# Side-chain swaps in an antibody Fv against the Vibrio Rho-binding antiterminator

The target is the Rho-binding antiterminator from Vibrio: MVTCSQYDYIELACLFHLPVKLTLKNGLTYSGTAMDTLRNEHQQECIVLKNEQSEHLIETNALLMMEALSSHPHFTLIKFD

The starting Fv, numbered sequentially along each chain, is: VH: QVQLVQSGAEVKKPGSSVKVSCKASGGTFSNFGISWVRQAPGQGLEWMGWITPEYDSTNYAQKFQGRVIITADESSNTAYMELNSLKSEDTAVYYCAKFDTLFDEERGPSLDMAFDIWGQGTMVTVSS VL: DIVLTQTPLSLPVSLGDQASISCRSSQSRLSSHRRRYAHWYLQKPGQSPKLLIYKVSERASGVPDRFSGSGSGTDFTLKISRVEAEDLGVYFCSQRFSTSLITFGAGTKLELK

Predicted structure:
Amino acid sequence: MVTCSQYDYIELACLFHLPVKLTLKNGLTYSGTAMDTLRNEHQQECIVLKNEQSEHLIETNALLMMEALSSHPHFTLIKFD
Amino acid sequence: QVQLVQSGAEVKKPGSSVKVSCKASGGTFSNFGISWVRQAPGQGLEWMGWITPEYDSTNYAQKFQGRVIITADESSNTAYMELNSLKSEDTAVYYCAKFDTLFDEERGPSLDMAFDIWGQGTMVTVSS
Amino acid sequence: DIVLTQTPLSLPVSLGDQASISCRSSQSRLSSHRRRYAHWYLQKPGQSPKLLIYKVSERASGVPDRFSGSGSGTDFTLKISRVEAEDLGVYFCSQRFSTSLITFGAGTKLELK
Repeated sequence: MVTCSQYDYIELACLFHLPVKLTLKNGLTYSGTAMDTLRNEHQQECIVLKNEQSEHLIETNALLMMEALSSHPHFTLIKFD
Repeated sequence: QVQLVQSGAEVKKPGSSVKVSCKASGGTFSNFGISWVRQAPGQGLEWMGWITPEYDSTNYAQKFQGRVIITADESSNTAYMELNSLKSEDTAVYYCAKFDTLFDEERGPSLDMAFDIWGQGTMVTVSS
Repeated sequence: DIVLTQTPLSLPVSLGDQASISCRSSQSRLSSHRRRYAHWYLQKPGQSPKLLIYKVSERASGVPDRFSGSGSGTDFTLKISRVEAEDLGVYFCSQRFSTSLITFGAGTKLELK
């Protein structure tokens, strides 16, 4: 499950609207801009990821890793387990 | 130490816009963000939004989404808050306040969002 | 909607009294990994707010140690061990719930009896 430190990086990505690639535990990947966190209809914490085609709500507990797609001082790759 | 100095009081008519400035001295925007908070007469504090000028990233409270525009000019170390379609309910003192975006090596990124330095406030009165 | 409820709204004291102010969040504990930070501000008449306590219990620079903060989860408390005249004013708590949601309590006016 996501730790407090790992969750801080999710919120940082959203605070700065960073472009990221998310890899899920089921092998699916999503790329886009991290926009915010919110809870879905099942009260699960999600990251909102937006690209030019769509907006995705991705449950944070489904994440395997998050990769920064731009240079910045805070992280390059975060693993969630 | 960082100081925040805001533009002077304004009187506006309903339907118009106001743009309040917040000039930072004693530091650069690269190390902190600017939040905007208002206070209606006799009322509490209401968060409006913030900007992190280094990343050119803004976040707005849902209540103000579509009416507020927060910008920054790094060359002048000045942040701006523009509120459009003013109503009498927008009569308030408008504050800018800084928060740190620095990395905390012991705890990782700091997302505490405490507002440690505040501007003096700008009274905006909306009346016909 | 997430609300911060401060109690009491008015707190009359004599100088030298102990004072205690509560801040409660309406948000449930559905995400135990998310940190909950309360901050406290004092606004004296005619002045801007001033940070007193951040991250629940950390005193801001220059804040006397008669101020202390505590709490966790949804319940947070500010205590003043011995009220002085300079402590009078309105106390606000705040929390960040997301990148687009920061909320302040309605304030507690600390005033002389």

All structures and changes in binding described here are computed from predicted interfaces, and none is measured.

## Heavy-chain Ser57Leu/Pro109Asp

Introducing heavy-chain Ser57Leu/Pro109Asp is predicted to lower binding relative to the starting Fv, our first reference. In that reference, Ser57 hydrogen-bonds to the backbone of target Leu15 and rests against Phe16, while Pro109 lies on target Tyr9 and Leu12. The new design cannot be placed on the target with confidence, so its contacts are unknown. Losing the serine hydroxyl could be costly, as could bringing a charge to a nonpolar patch. Neither swap is kept.

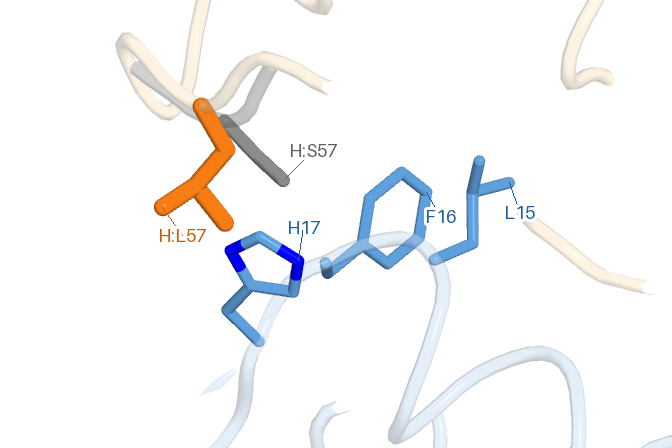
Heavy-chain Ser57Leu, laid onto the earlier pose, with the old side chain gray, the new one orange and target Leu15, Phe16 and His17 blue. These views use one predicted model apiece and draw its polar contacts as dashes; the discussion ignores those that don't recur across predictions.

## Light-chain Ser31Asn

Our model suggests that light-chain Ser31Asn enhances recognition of the target. In CDR-L1, Ser31 lies against target Glu45, whereas Asn31 only grazes target Arg39. Nearby, light-chain Arg36 takes over from Arg35 in a salt bridge to target Asp8, and the loop gives up contacts with target Val2 and Cys4. Since the asparagine touches so little, the benefit may come from this rearrangement. The design becomes the reference.

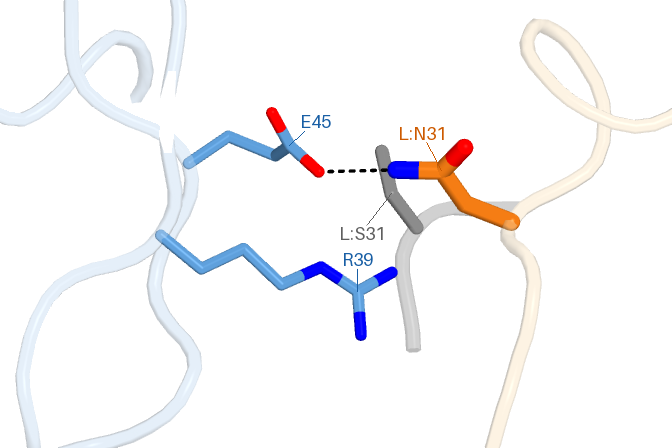
Light-chain Ser31Asn, with target Arg39 and Glu45.

## Heavy-chain Phe103Gly/light-chain Arg34Lys

In mutant heavy-chain Phe103Gly/light-chain Arg34Lys, predicted binding is preserved. Glycine removes the CDR-H3 ring that meets target Tyr9 and His74. Lys34 keeps the arginine's salt bridge to target Glu45, and trades a hydrogen bond to target Tyr7 for packing there and a bond to Thr37. The ring seems dispensable and lysine adequate, although opposing effects could cancel. The reference is unchanged.

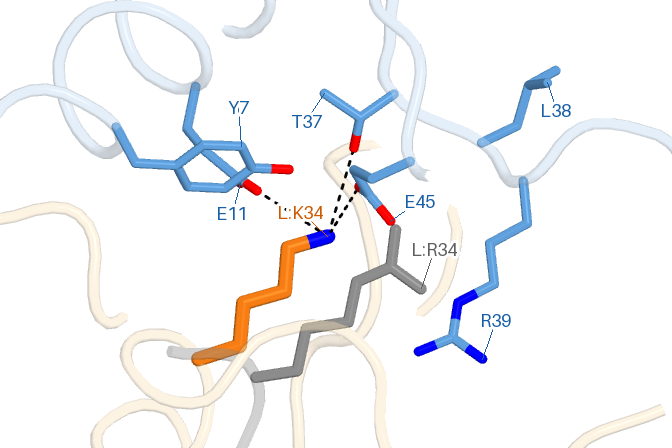
Light-chain Arg34Lys, with target Tyr7, Thr37, Arg39 and Glu45.

## Light-chain Asn31His

Introducing light-chain Asn31His is expected to lower binding. Where asparagine only brushes target Arg39, histidine packs against target Tyr7 and Glu45 and hydrogen-bonds to both. However, light-chain Arg34 loses its bonds to those same residues. A new contact can be a poor bargain when it displaces a neighbor's salt bridge, as appears to happen here. Asn31 stays.

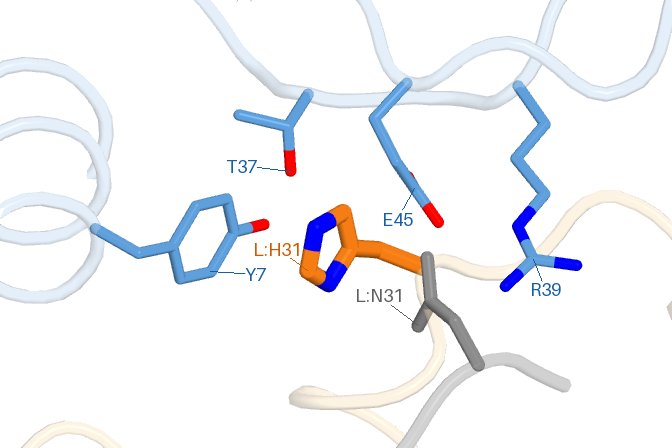
Light-chain Asn31His, with the old binder laid onto the new pose near target Tyr7, Thr37, Arg39 and Glu45.

## Heavy-chain Tyr55Glu/light-chain Thr99His

Our model suggests that heavy-chain Tyr55Glu/light-chain Thr99His greatly hinders recognition. In the reference, Tyr55 of CDR-H2 covers target Phe16 and Leu18, and Thr99 of CDR-L3 fits against target Cys14 and Leu15 while hydrogen-bonding to Asp36. No reliable pose emerges for the mutant. Glutamate is a poor partner for hydrophobic residues and histidine may be too bulky, but their effects cannot be separated. Both are dropped.

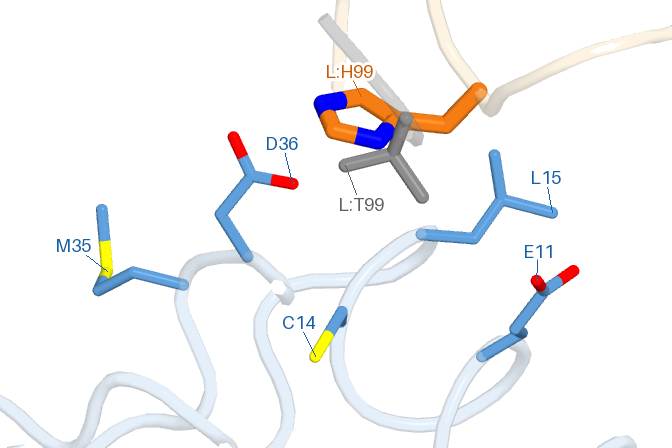
Light-chain Thr99His, with target Cys14, Leu15, Met35 and Asp36.

## Light-chain Leu30Tyr

In mutant light-chain Leu30Tyr, computed binding is diminished. Both leucine and tyrosine make only glancing contact with target Arg39, so the position's own contacts do not explain the result. The cost may be indirect: light-chain Arg29 loses its backbone hydrogen bond to target Arg39, and heavy-chain Tyr55 leaves target Leu18. The reference keeps Leu30.

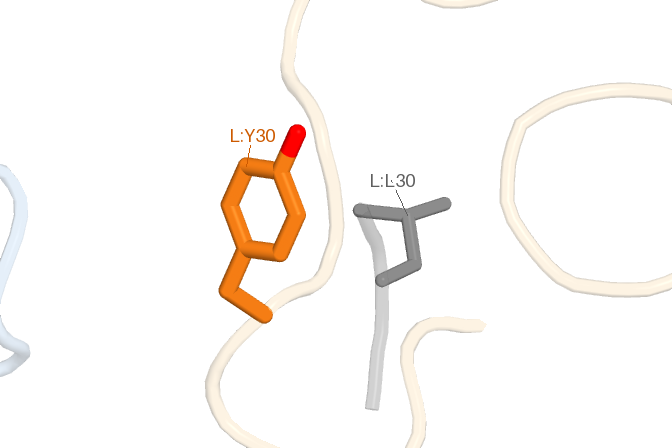
Light-chain Leu30Tyr, with the old binder laid onto the new pose and no target residue near enough to draw.

## Light-chain Arg34Asn

Introducing light-chain Arg34Asn is predicted to lower binding. Arginine reaches target Tyr7 with a hydrogen bond and Glu45 with a salt bridge, but the shorter, neutral asparagine makes no lasting contact. New packing between heavy-chain Leu111 and target Asp8 apparently does not compensate. Given the earlier tolerance of lysine, position 34 seems to need length and positive charge. Arg34 is retained.

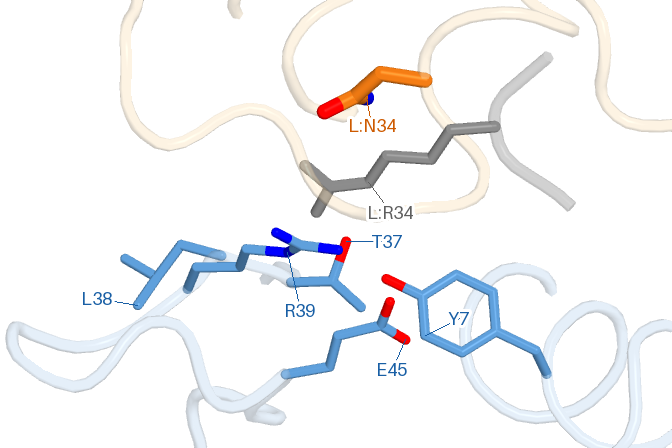
Light-chain Arg34Asn, with target Tyr7, Thr37, Arg39 and Glu45.

## Heavy-chain Arg107Ser/light-chain Thr99Val

Our model suggests that heavy-chain Arg107Ser/light-chain Thr99Val enhances recognition. Position 107 in CDR-H3 scarcely meets target Ser5 with either residue. Valine, nearly the shape of threonine, keeps the packing against target Cys14 and Leu15, and rests on Asp36 instead of hydrogen-bonding to it. A more hydrophobic side chain of the same size plausibly suits this spot, although neither swap is tested alone. Both enter the reference.

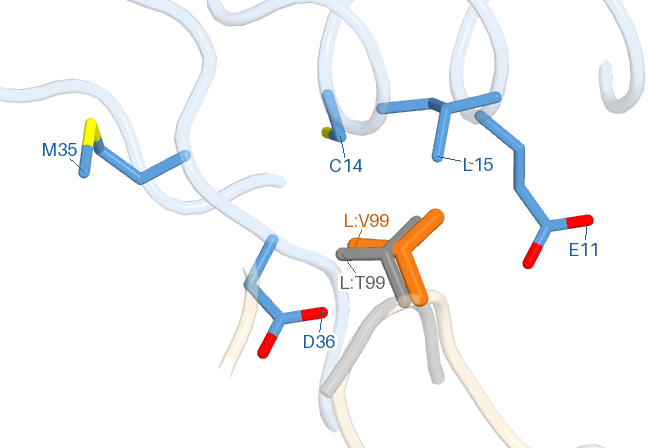
Light-chain Thr99Val, with target Cys14, Leu15, Met35 and Asp36.

## Heavy-chain Asn59Glu/light-chain Arg29Leu

In mutant heavy-chain Asn59Glu/light-chain Arg29Leu, predicted binding is diminished. Glu59 maintains the hydrogen bond to target His17 and adds packing. Leu29 keeps its backbone bond to target Arg39 but loses the arginine's bond to the target Gln43 backbone. Heavy-chain Tyr55 and Thr58 also lose hydrogen bonds, to target His74 and His17 respectively. This thinner polar network may explain the decline, and the reference stands.

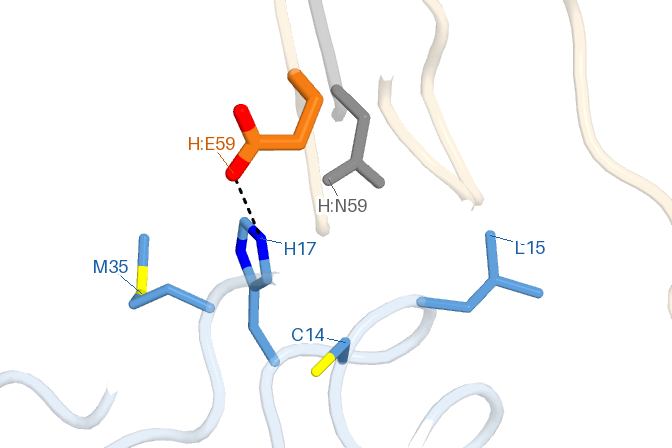
Heavy-chain Asn59Glu, with target Cys14, Leu15, His17 and Met35.

## Light-chain Leu30Phe/Val99Asp

Introducing light-chain Leu30Phe/Val99Asp is expected to lower binding sharply. In the reference, Leu30 hardly reaches target Arg39, while Val99 nestles against target Cys14, Leu15 and Asp36. The mutant has no trustworthy pose. Aspartate would put a negative charge beside both a nonpolar surface and another carboxylate, a likely penalty, although Phe30 may contribute. Neither swap goes forward.

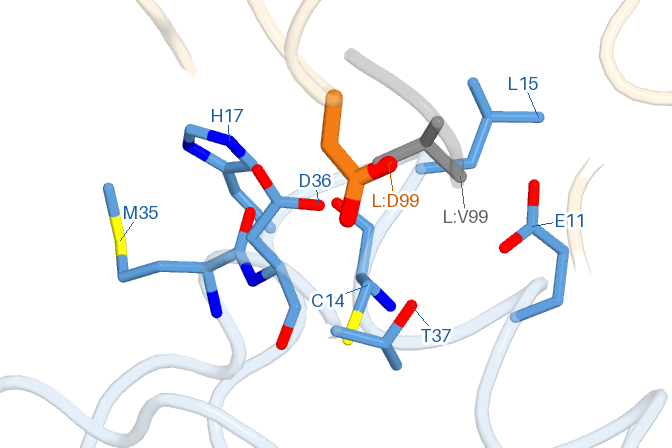
Light-chain Val99Asp, with target Glu11, Cys14, Leu15 and Asp36.

## Heavy-chain Ser57Asp/light-chain Leu30Met

Our model suggests that heavy-chain Ser57Asp/light-chain Leu30Met strongly hinders recognition. Asp57 still contacts target Phe16 and His17, but lacks the serine's hydrogen bond to the target Leu15 backbone. Heavy-chain Thr58 and Asn59 lose their bonds to target His17 as well. Met30 gains packing against target Arg39, so disruption around CDR-H2 seems the likelier cause: unlike a hydroxyl, a carboxylate cannot donate a hydrogen bond. The design is set aside.

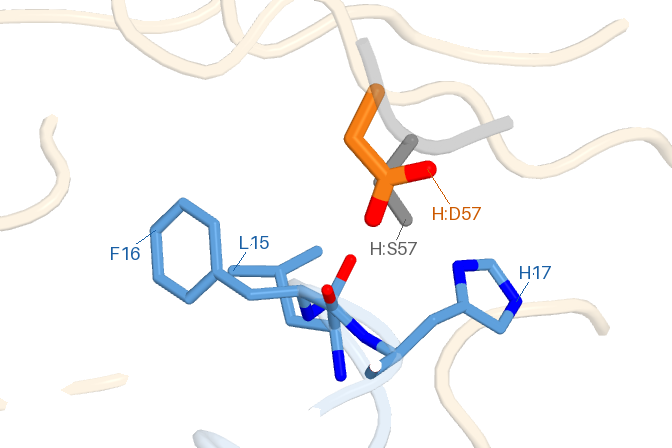
Heavy-chain Ser57Asp, with target Leu15, Phe16 and His17.

## Heavy-chain Ser107Gln/light-chain Tyr37Asn

In mutant heavy-chain Ser107Gln/light-chain Tyr37Asn, modelled binding is preserved. Ser107 only skims target Ser5, whereas Tyr37 in CDR-L1 hydrogen-bonds to target Asp8 and Glu11. Neither replacement holds a steady contact. The tyrosine's bonds may be worth little overall, perhaps because water can satisfy these carboxylates equally well. The reference is unchanged.

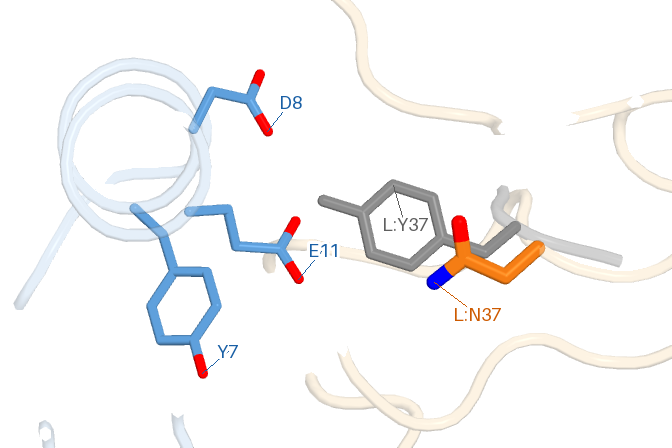
Light-chain Tyr37Asn, with target Tyr7, Asp8 and Glu11.

## Heavy-chain Thr52Ser/Ser57Val

Introducing heavy-chain Thr52Ser/Ser57Val is predicted to lower binding greatly. Without the threonine methyl, position 52 keeps target Phe16 but loses Leu15. Val57 still lies against target Phe16 and His17, but lacks the serine's hydrogen bonds to the Leu15 backbone and His17. Contacts also shift in CDR-L1. Every replacement of Ser57 has accompanied a decline, which implicates its small, hydroxyl-bearing side chain, though always alongside a second swap. Both swaps are rejected.

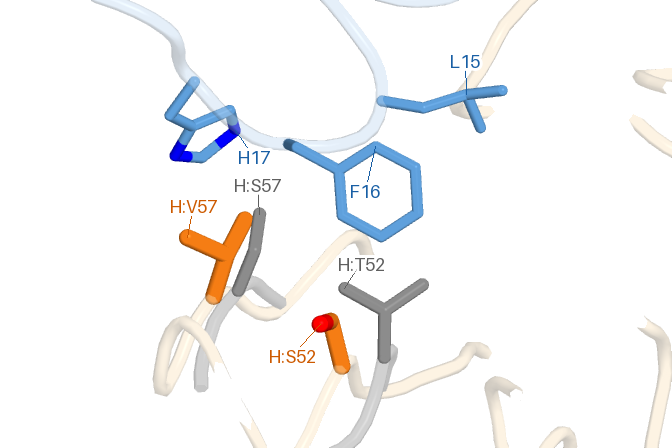
Heavy-chain Thr52Ser/Ser57Val, with target Leu15, Phe16 and His17.

## Heavy-chain Thr101Tyr/light-chain Tyr37His

Our model suggests that heavy-chain Thr101Tyr/light-chain Tyr37His enhances recognition. Thr101 in CDR-H3 meets only target Phe16, while the larger tyrosine spans Leu15 too. His37 gives up the bonds to target Asp8 and Glu11, but light-chain His33 now engages both, and light-chain Ser28 gains a backbone bond to target Arg39. Fuller hydrophobic coverage, the altered CDR-L1 contacts or both could be responsible. This design becomes the reference.

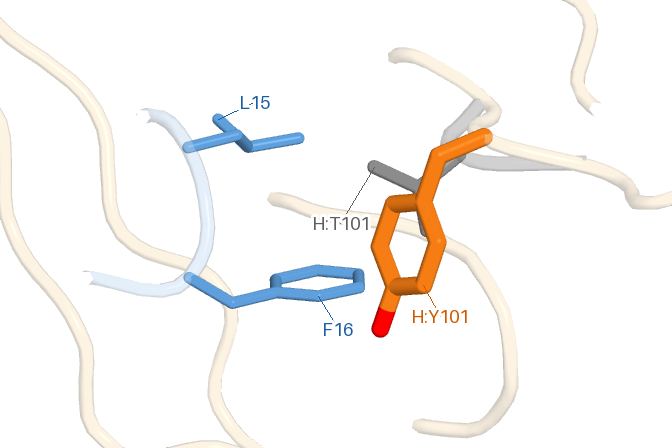
Heavy-chain Thr101Tyr, with target Leu15 and Phe16.

## Light-chain Ser100Glu

In mutant light-chain Ser100Glu, predicted binding is diminished. Ser100 in CDR-L3 hydrogen-bonds to target Asp36. Glutamate loses that bond and presses a like charge against the aspartate, so repulsion is a probable cause. Light-chain Gln27 also leaves target Arg39, and light-chain Arg34 loses its bond to target Tyr7. Ser100 stays.

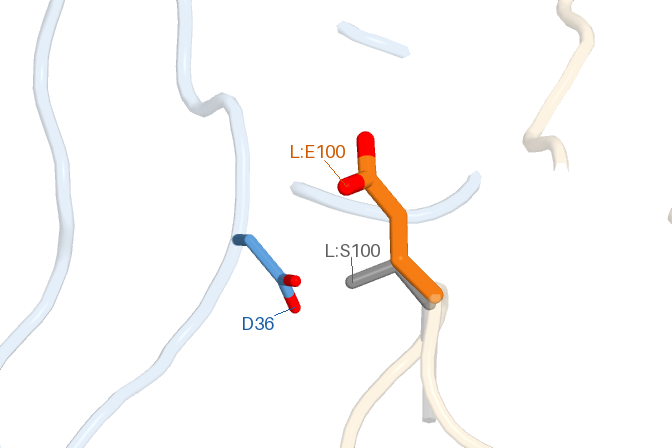
Light-chain Ser100Glu, with target Asp36.

## Heavy-chain Trp50Ile/light-chain Ser100Lys

Introducing heavy-chain Trp50Ile/light-chain Ser100Lys is expected to leave binding intact. Isoleucine, like tryptophan, contacts target Leu15. Heavy-chain Tyr101 and Met113 lose touch with that leucine, perhaps offset by new heavy-chain packing against target Phe16, His17 and His72. Lys100 lies against target Asp36 without a hydrogen bond or salt bridge, suggesting that glutamate's charge matters more than the lost serine bond. The reference stands.

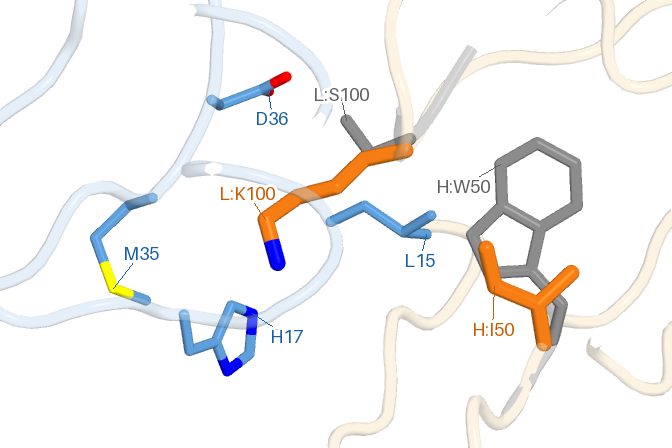
Heavy-chain Trp50Ile/light-chain Ser100Lys, with target Leu15, His17, Met35 and Asp36.

## Heavy-chain Thr58Ala/light-chain Arg34Lys

Our model suggests that heavy-chain Thr58Ala/light-chain Arg34Lys has little effect on recognition. Position 58 only brushes target His17, before and after. Lys34 loses the hydrogen bond to target Tyr7 and sits near the like charge of target Arg39, but preserves the salt bridge to Glu45. That bridge again appears to be the main contribution of position 34. Neither swap is adopted.

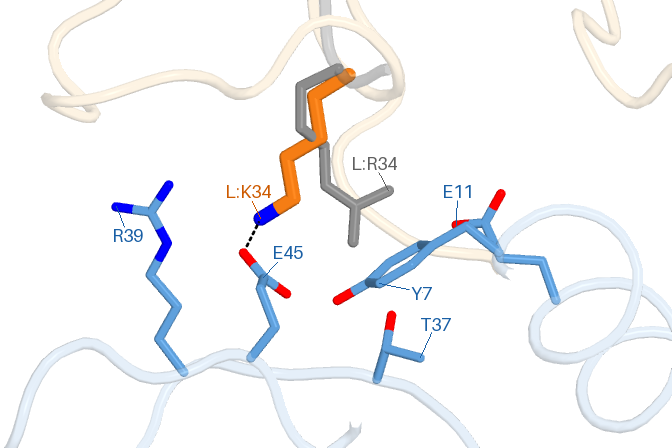
Light-chain Arg34Lys, with target Tyr7, Thr37, Arg39 and Glu45.

## Heavy-chain Thr101Tyr/Arg107Ser with light-chain Ser31Asn/Tyr37His/Thr99Val

The last reference, carrying these five swaps, is the best design overall. Its interface is modelled with confidence, and its predicted binding is far better than that of the starting Fv.

Its sequence is: VH: QVQLVQSGAEVKKPGSSVKVSCKASGGTFSNFGISWVRQAPGQGLEWMGWITPEYDSTNYAQKFQGRVIITADESSNTAYMELNSLKSEDTAVYYCAKFDYLFDEESGPSLDMAFDIWGQGTMVTVSS VL: DIVLTQTPLSLPVSLGDQASISCRSSQSRLNSHRRRHAHWYLQKPGQSPKLLIYKVSERASGVPDRFSGSGSGTDFTLKISRVEAEDLGVYFCSQRFSVSLITFGAGTKLELK

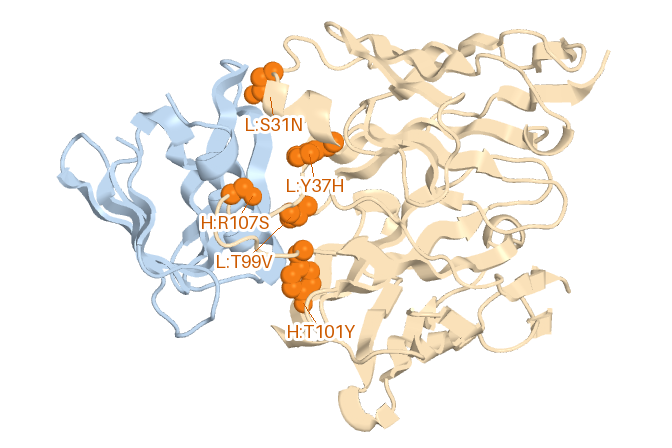
The final complex, with the target pale blue, the binder pale orange and the side chains that differ from the start as orange spheres.

## What this target wants from a binder

The predictions favor a hydrophobic cover over target Leu15 and Phe16, supplied by heavy-chain Trp50, Thr52, Tyr55, Phe99, Tyr101 and Met113. Heavy-chain Pro109 and Leu111 extend the packing along the target helix. At the edges, the favored designs have a small hydrogen-bond donor at heavy-chain 57 and a compact, uncharged residue such as valine at light-chain 99. These preferences rest on paired swaps, so individual contributions remain uncertain.

Among polar contacts, the predictions favor a long, positive side chain at light-chain 34 to reach target Glu45, with a residue at light-chain 31 that does not compete for it. Light-chain Arg96 pairs with target Glu11, though no swap tests its worth.

The changes to avoid, as modelled, are acidic residues at light-chain 99 or 100 beside target Asp36, and probably also bulk at light-chain 99, aromatic rings at light-chain 30, charges against the hydrophobic patch and the loss of heavy-chain Ser57.